# Designing a minibinder against an AbiEii/AbiGii family protein

The target is a nucleotidyl transferase of the AbiEii/AbiGii toxin family from Euryarchaeota, possibly a single domain of the full protein. Its binding site is mostly helical and mixes aromatic and aliphatic side chains with charged ones.

Target sequence: MADPEILRYLSIKTGLGLKFLSKDEKISIALEQLRELFPEVILKGGTALNRVYLIKSGVGRFSEDIDLDFVSDKDLNEKISAINERVGEIKYFDVEGPHIVHMTLRFDCFYMNEFGDRDRIRLEFYLTRTEFMKLEDVLVKSPFVETHPAIFKVYSMEDLMARKFIALYRRMEGKDIYDLFYCLEMDFDKNVMRKALNLMLDF

Starting binder sequence: MKKVKELFKLLLSFRVDDEDEETLDEFFDILKEIIRFKAKEFEHGEPPDDEDYKEVIKKAKELYEKIKEKQ

Here is the predicted structure of the unmutated complex.
């Protein structure tokens, strides 16, 4: 973990508030453990997009949630039991949950930050099958705080772009606009992206 | 607001299985324009300029007919 003096320096350098830098580091610590505890998960969402793809162009933003697809042929109750068991092994956090919403298991991973405040990371496991074009085994690292990177199975940039595009249609959020604006300027496979959109419209 | 959502809906209706590079370029150029409209809507709360919207919707409709003719 970075000490508070390093975080203060990084806050000045990046313009990101101290609380967000602390959380960004804690997300990296959580991801290291999740990689070991859950070999069958696929990382997705804004954290995957920003820590794997947008970071390459220097435009990775702070993303505060960890979203995982739990890939298993087990029935629902067995999936829930397995996830609960392994989440219980996460170190450095006081983990509360699950809260079950529409085939999603939500955990709140609490910690005391370097400034004496209690904060938390939201961790979600999605239990429904997700259609996709391509998976990657890639390094996932913070755009802000130097930590040990973890190799995760993640959806391709094109798959993540397609999901963001549909999310933007359903809601208006600045982070979705940011992500798609920069992704569309990067080098991506247009045929894969278009096919990924088709897959997600079929569901 | 409503205009941009209708343009999204039109573009999402495209079922393009095999397309040449030019057709895919056109598709993603329209997506970029949609993102630009959404950014203005988010920042200012206002719909896109009527002339800008008419140009993009025309391109989207022409692309739709081009794709449909190949099927």
């Amino acid at each position: 973990m970075a000490d508070p003096e390093i975080l203060r320096y990084l806050s000045i350098k990046t313009g990101l508030g101290l609380k967000f830098l602390s959380k960004d580091e804690k997300i990296s610590i959580a991801l290291e453990q999740l990689r070991e505890l859950f070999p069958e998960v696929i990382l997705k969402g804004g954290t995957a997009l920003n820590r794997v793809y947008l970071i390459k162009s220097g435009v990775g933003r702070f993303s505060e949630d960890i979203d995982l697809d739990f890939v298993s042929d087990k029935d629902l109750n067995e999936k829930i039991s397995a996830i609960n068991e392994r989440v219980g092994e996460i170190k450095y956090f006081d983990v509360e949950g699950p809260h079950i919403v529409h085939m999603t298991l939500r955990f709140d991973c609490f910690y005391m930050n370097e400034f004496g405040d209690r904060d938390r990371i939201r961790l979600e496991f999605y239990l429904t099958r997700t259609e996709f074009m391509k998976l990657e085994d890639v390094l996932v690292k913070s755009p802000f705080v130097e930590t040990h990177p973890a190799i995760f199975k993640v959806y391709s940039m094109e798959d993540l772009m397609a999901r963001k595009f549909i999310a933007l249609y359903r809601r208006m959020e600045g982070k979705d606009i940011y992500d798609l604006f920069y992704c569309l300027e990067m080098d991506f496979d247009k045929n894969v992206m278009r096919k990924a959109l088709n897959l997600m419209l079929d569901f | 607001m409503k205009k941009v959502k209708e343009l999204f809906k039109l573009l999402l209706s495209f079922r393009v299985d095999d397309e040449d590079e030019e057709t895919l370029d056109e598709f993603f150029d329209i997506l970029k324009e949609i993102i630009r409209f959404k950014a203005k809507e988010f920042e200012h709360g206002e719909p896109p300029d009527d002339e800008d919207y008419k140009e993009v919707i025309k391109k989207a409709k022409e692309l739709y007919e081009k794709i449909k003719e190949k099927q």

All structures and binding outcomes here come from computation, not from measurement.

The 71-residue binder meets the site with helix 1, helix 2 and the loop between them. Residues numbered 165 and above belong to the target. Each round mutates the reference, meaning the best design so far, and is judged against it.

## The middle of helix 2 and the loop

Round 1 makes L31P, which is computed to be unfavorable. Proline still touches target F165, as leucine does, but binder V16 loses its backbone hydrogen bond to target N198, while binder R36 gains a salt bridge with target E185. Proline lacks the amide hydrogen that a helix uses for bonding, so strain in helix 2 is a likely cause. The starting design remains the reference.

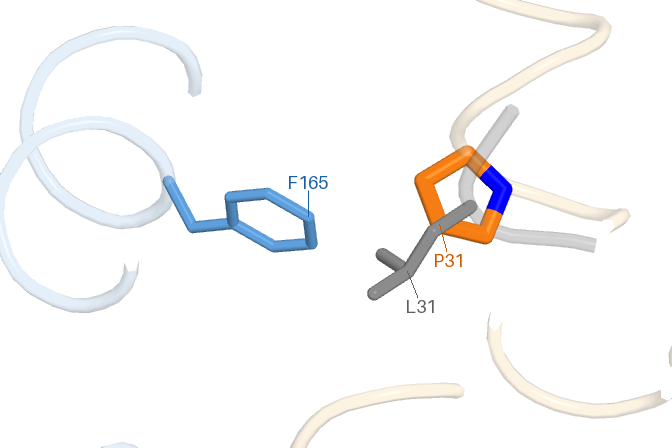
L31P beside target F165, with the old side chain in gray, the new one in orange and the target in blue. These views use one predicted model apiece and draw its polar contacts as dashes; the text follows the consensus of the predictions, so the two can differ.

Round 2 pairs D17Q with D18A in the loop, and the result is predicted to be helpful. Both aspartates only graze the target. Q17 stays peripheral, but the A18 backbone hydrogen-bonds to target R194. Binder K9, R15 and E19 gain contacts, while K5 and F27 lose some. Shedding negative charge may let the loop settle better, though neither mutation can be credited alone. Both enter the reference.

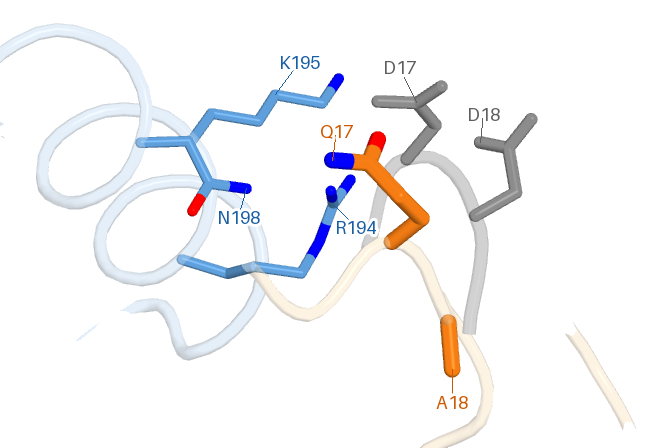
D17Q and D18A with target R194, K195 and N198.

In round 3, R15W with A18K is predicted to be very harmful. Binder R15 lies against target L201 and forms a salt bridge with D202; tryptophan gives these up and rests on R194. Binder K18 has no lasting contact, so the backbone bond to R194 also goes. The loop appears to lose its polar anchors, and the pair is dropped.

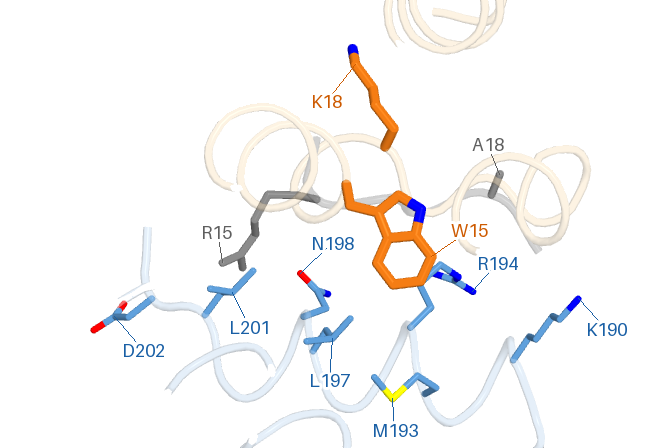
R15W and A18K among target residues including R194, L201 and D202.

## Helix 1, the loop and the ends of helix 2

Round 4 introduces F8Y and V16I, together computed to be favorable. In helix 1, tyrosine keeps the ring contacts with target F165, L168 and Y169 and adds a hydrogen bond to the F165 backbone. In the loop, isoleucine touches target R194 and keeps the backbone bond to N198, though not valine's bond to R194. The new hydroxyl is a plausible source of the gain, but the larger loop side chain may contribute. Both mutations are carried forward.

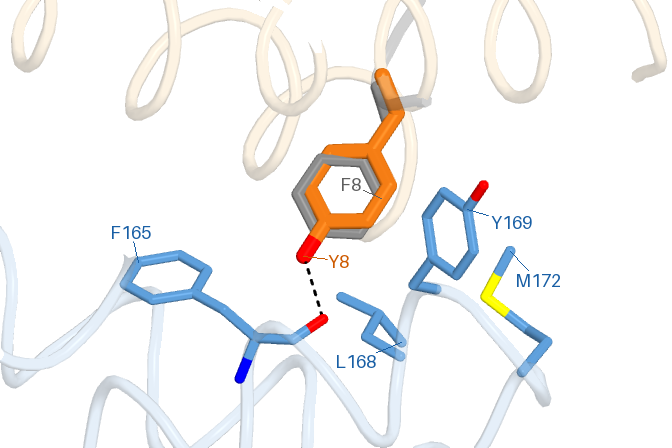
F8Y with target F165, L168, Y169 and M172.

L24I, in round 5, is computed to be strongly unfavorable. Early in helix 2, leucine fits against target K190, N191 and R194, whereas isoleucine misses N191. Binder E19 also loses its backbone bond to N191, and binder L12 and F42 part from target L197 and I177, respectively. Isoleucine branches closer to the backbone, which may shift how the whole binder sits. L24 stays.

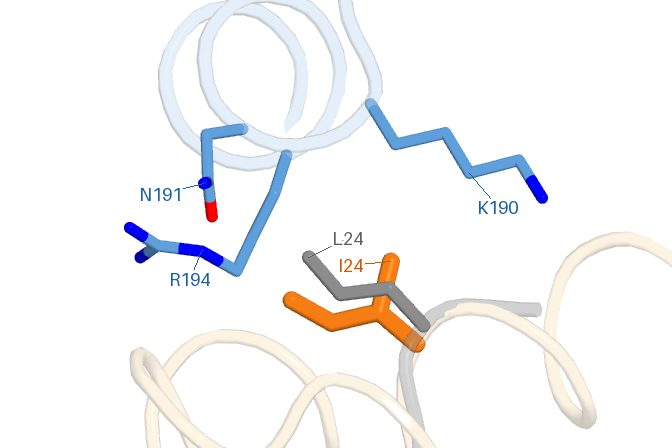
L24I against target K190, N191 and R194.

Round 6 tests K38M, late in helix 2, and it is predicted to be helpful. Methionine keeps lysine's contacts with target L168 and I177 and also reaches M172. Binder K5, E19 and F42 gain contacts too. This patch of the target is nonpolar, so it probably prefers a flexible chain with no charge to bury. M38 joins the reference.

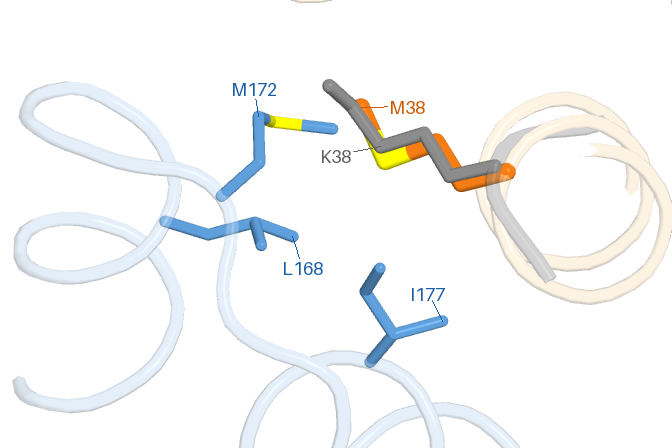
K38M beside target L168, M172 and I177.

## The margins of the interface

Round 7 combines E21D in helix 2 with Y53L in helix 3 and is computed to be neutral. Neither position holds a steady contact with the target before or after mutation, which fits the lack of effect. The reference is unchanged.

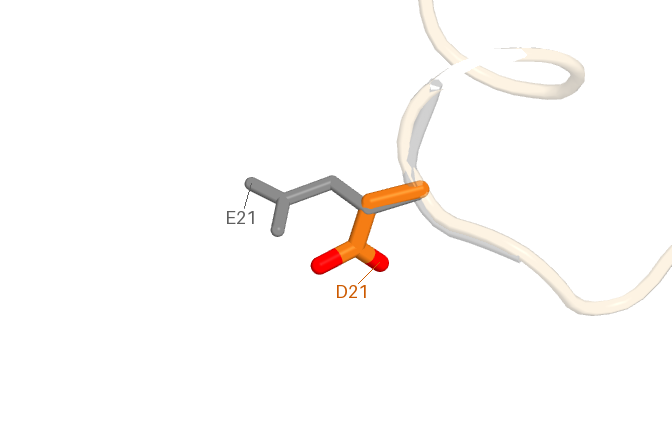
E21D, with no target residue near enough to be drawn.

In round 8, K9R is predicted to be harmless, with no benefit. Lysine in helix 1 leans on target Y169; arginine does the same and adds a hydrogen bond to that residue's backbone. The bond may do little more than replace one to water. The reference keeps K9.

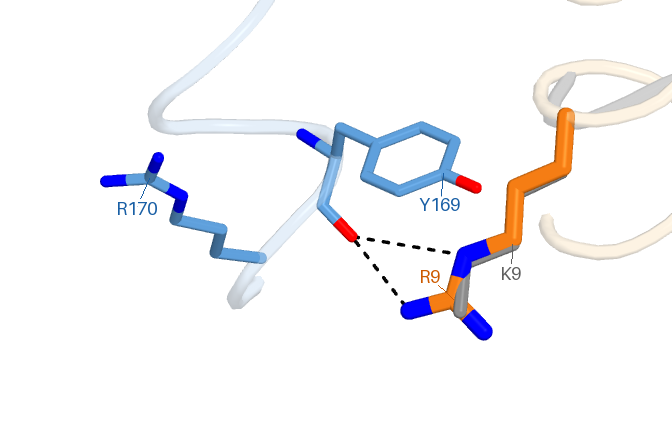
K9R near target Y169 and R170.

Round 9 repeats K9R alongside A39K, and the predicted effect is again neutral. Binder R9 makes the same backbone bond. In helix 2, position 39 trades alanine's contact with target Y178 for lysine's with I177 and F181. Meanwhile binder I35 leaves target L180, and the bridge from binder R36 to target E185 breaks. Gains and losses may cancel, and neither mutation is kept.

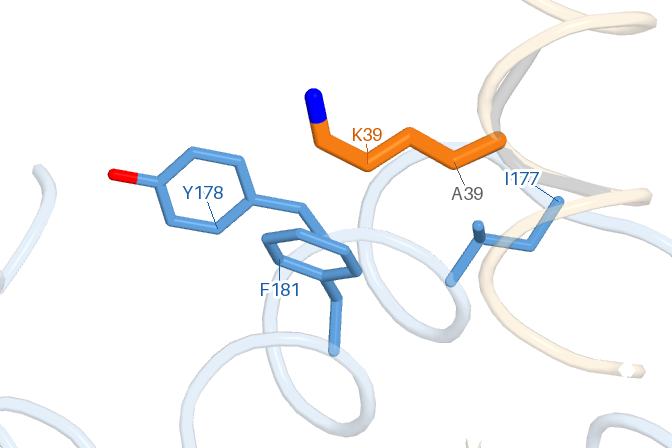
A39K with target I177, Y178 and F181.

## The aromatic residues of helix 2

Round 10 brings F28L and L31E, a pair predicted to be severely harmful. In the reference, binder F28 nestles among target F188, K190 and M193, and L31 meets F165. The mutant cannot be placed on the target with confidence, so it has no contacts to interpret. A carboxylate facing the F165 ring is a reasonable suspect, but the smaller residue at 28 may share the blame. Both are discarded.

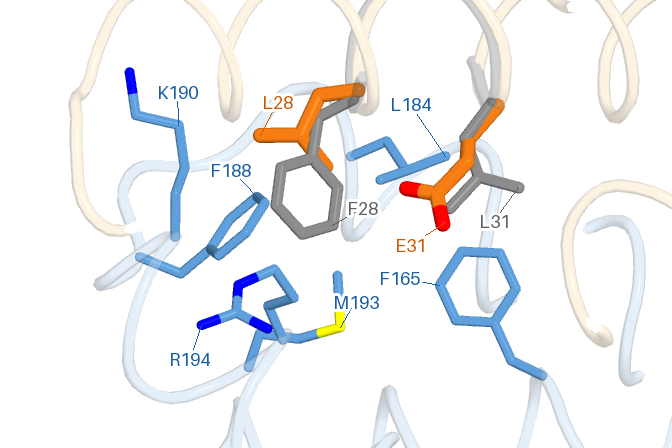
F28L and L31E with target residues including F165, F188, K190 and M193.

K9E with F28Y, in round 11, is computed to make little difference. Binder E9 still touches target Y169 despite the reversed charge. Binder Y28 retains the phenylalanine's contacts and adds hydrogen bonds to the backbone of target K190 and R194. Nearby, binder E21 gains a salt bridge with K190, and E19 loses its packing against N191. Extra polar contacts again bring no net gain, and the reference stands.

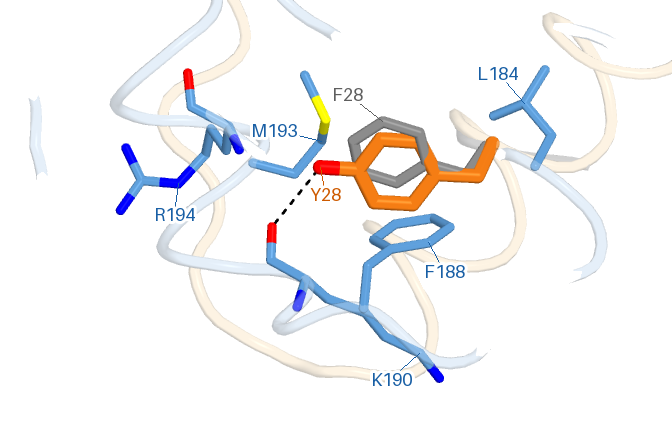
F28Y among target F188, K190, M193 and R194.

Round 12 makes K5E and F42S, which together are predicted to be harmless. Binder position 5 touches target M172 with either charge. Binder F42 covers target E173, G174 and I177, while serine only brushes the latter two. Losing the ring at no evident cost suggests that this end of helix 2 contributes little. Neither mutation is adopted.

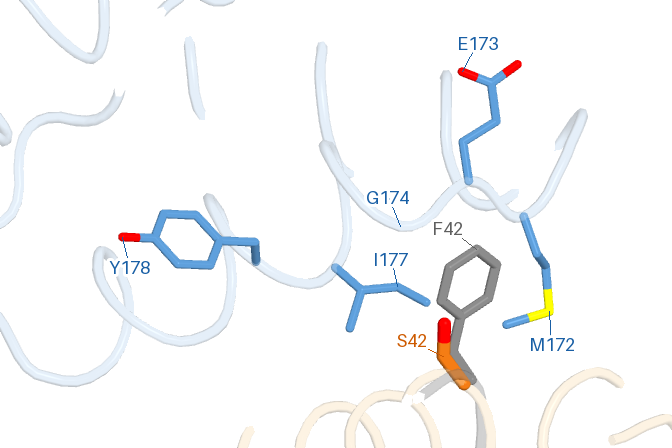
F42S near target E173, G174 and I177.

## The loop and the length of helix 2

In round 13, R15W with E19Y is computed to be highly unfavorable. Neither new aromatic residue keeps a steady hold on the target. Gone are the links from binder R15 to target L201 and D202, along with E19's backbone bond to N191 and its salt bridge with R194. Binder A18 loses its bond to R194 as well. As in round 3, the loop's polar pairings seem important, although R15W is never tested alone. The reference keeps R15 and E19.

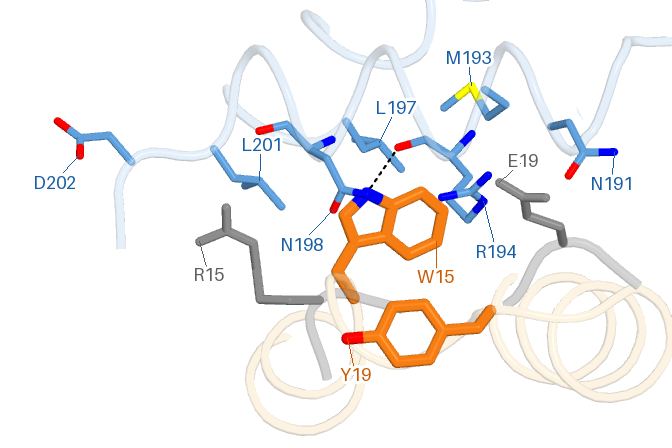
R15W and E19Y with target residues including N191, R194, L201 and D202.

Round 14 tries D25A and L31I, and the pair is predicted to be harmless. Binder A25 still touches target K190 but cannot form aspartate's salt bridge; binder E21 forms one instead, which may compensate. Isoleucine at 31 keeps leucine's contact with target F165, so a swap that is costly at position 24 is tolerated here. With no gain, the reference is retained.

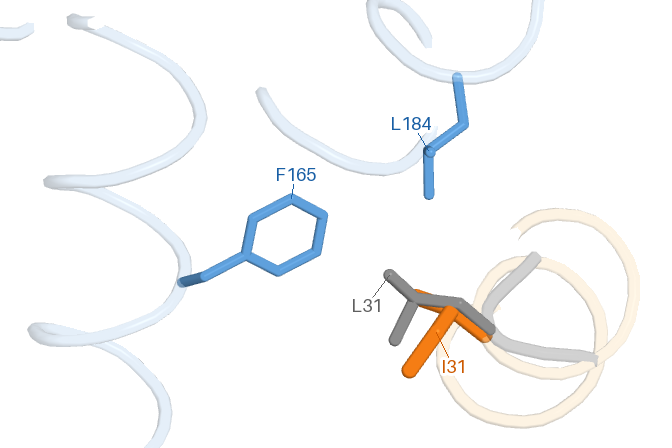
L31I beside target F165 and L184.

Round 15, M38D with E43P, is predicted to be very harmful. Binder D38 keeps only I177 from the target patch that methionine covers, and P43 loses glutamate's hydrogen bond to target Y178. Farther away, binder Y8 loses its bond to F165, and L12 and I35 shed contacts. A short charged group on a nonpolar patch and a proline in helix 2 could each do damage. Neither is carried forward.

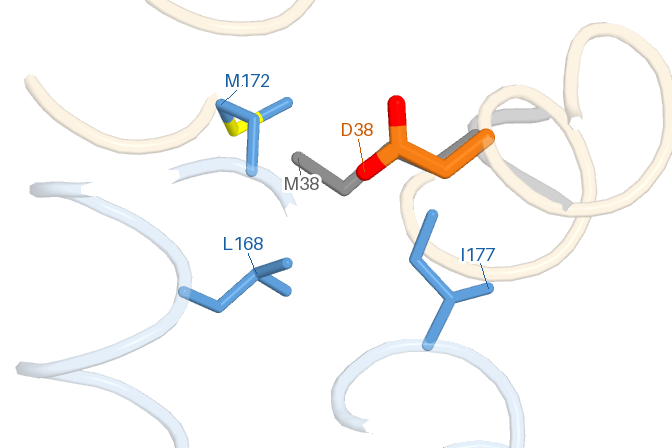
M38D with target L168, M172 and I177.

For round 16, I16D and L24E are computed to be strongly unfavorable. Binder D16 now bonds through the backbone to target R194 rather than N198. Binder E24 keeps leucine's neighbors and adds a salt bridge with R194 and a hydrogen bond to the N191 backbone. However, binder R15 loses its bridge to D202, E19 its bond to N191, and L12 its contact with L197. The new acids probably cost too much to strip of water, or pull the loop out of position. Both are dropped.

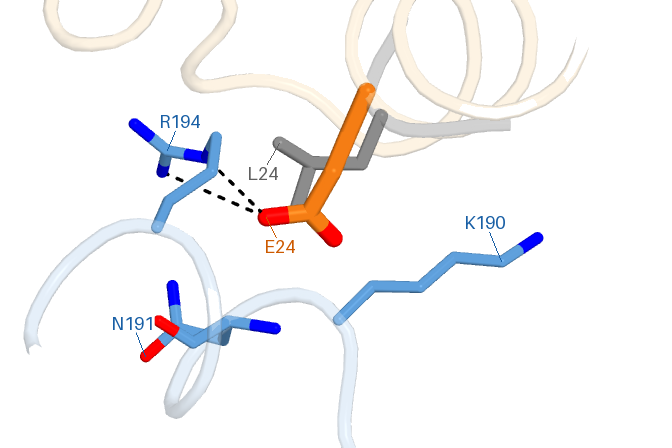
L24E against target K190, N191 and R194.

F42N alone, in round 17, is computed to be neutral. Asparagine keeps the contact with target I177 but not the ring's contacts with E173 and G174. This agrees with the serine result and suggests that binder position 42 does not need an aromatic residue. The reference keeps F42.

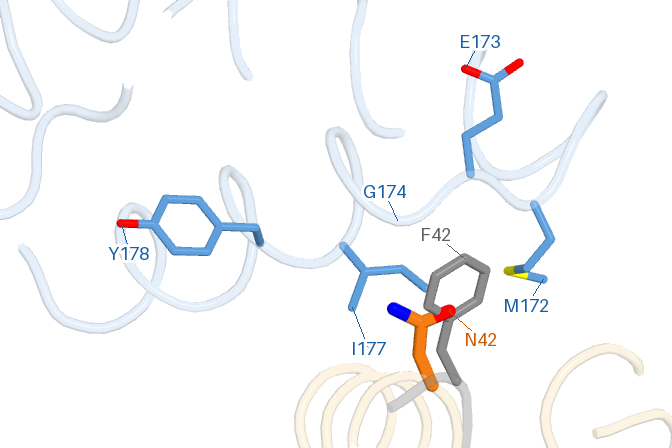
F42N near target E173, G174 and I177.

Round 18 combines K5E with F28I and is predicted to be harmless. Binder E5 stays on target M172, and I28 holds F188 and K190 but no longer reaches M193. In the loop, I16 gains a backbone bond to target R194 as E19 loses its bond to N191. Tolerance of an aliphatic residue at 28 points toward L31E as the larger problem in round 10, without proving it. The reference does not change.

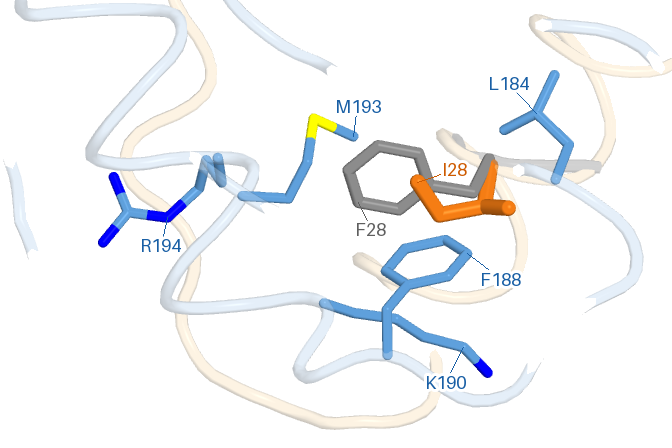
F28I among target F188, K190 and M193.

## The whole interface

The best design is the reference from round 6, carrying F8Y, V16I, D17Q, D18A and K38M. Together these mutations are computed to be highly favorable relative to the start, and the interface is modelled with confidence.

Final binder sequence: MKKVKELYKLLLSFRIQAEDEETLDEFFDILKEIIRFMAKEFEHGEPPDDEDYKEVIKKAKELYEKIKEKQ

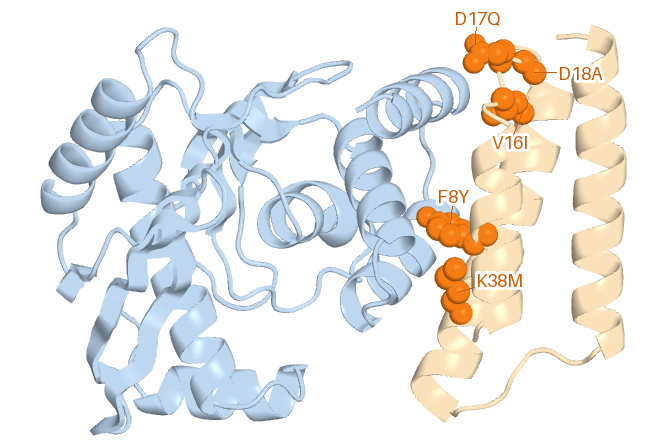
The final complex, with the target in pale blue, the binder in pale orange and the side chains that differ from the start as orange spheres.

The predictions favor a binder that covers the target's nonpolar surface around F165, L168, M172 and I177 with largely hydrophobic side chains. That means methionine rather than a charged residue at binder position 38, and leucine or isoleucine at 31. Tyrosine at 8, which also bonds to the target backbone, is favored in combination with isoleucine at 16. Against target K190, N191 and R194, shape appears to matter as well: binder position 24 prefers leucine even to its isomer.

In the loop, the predictions favor keeping binder R15 paired with target D202 and E19 with R194, along with the backbone bonds from positions 16, 18 and 19. Glutamine and alanine at 17 and 18 are jointly preferred to aspartates. Binder position 28 accepts phenylalanine, tyrosine or isoleucine, and positions 5, 9, 21, 25, 39, 42 and 53 tolerate the substitutions tried.

The predictions disfavor proline in helix 2 and, on the evidence of paired mutations, bulky aromatics at 15 and 19 and acids at 16, 24, 31 and 38. An added hydrogen bond or salt bridge does not reliably improve predicted binding; the favored designs preserve both the hydrophobic fit of the helices and the polar anchors of the loop.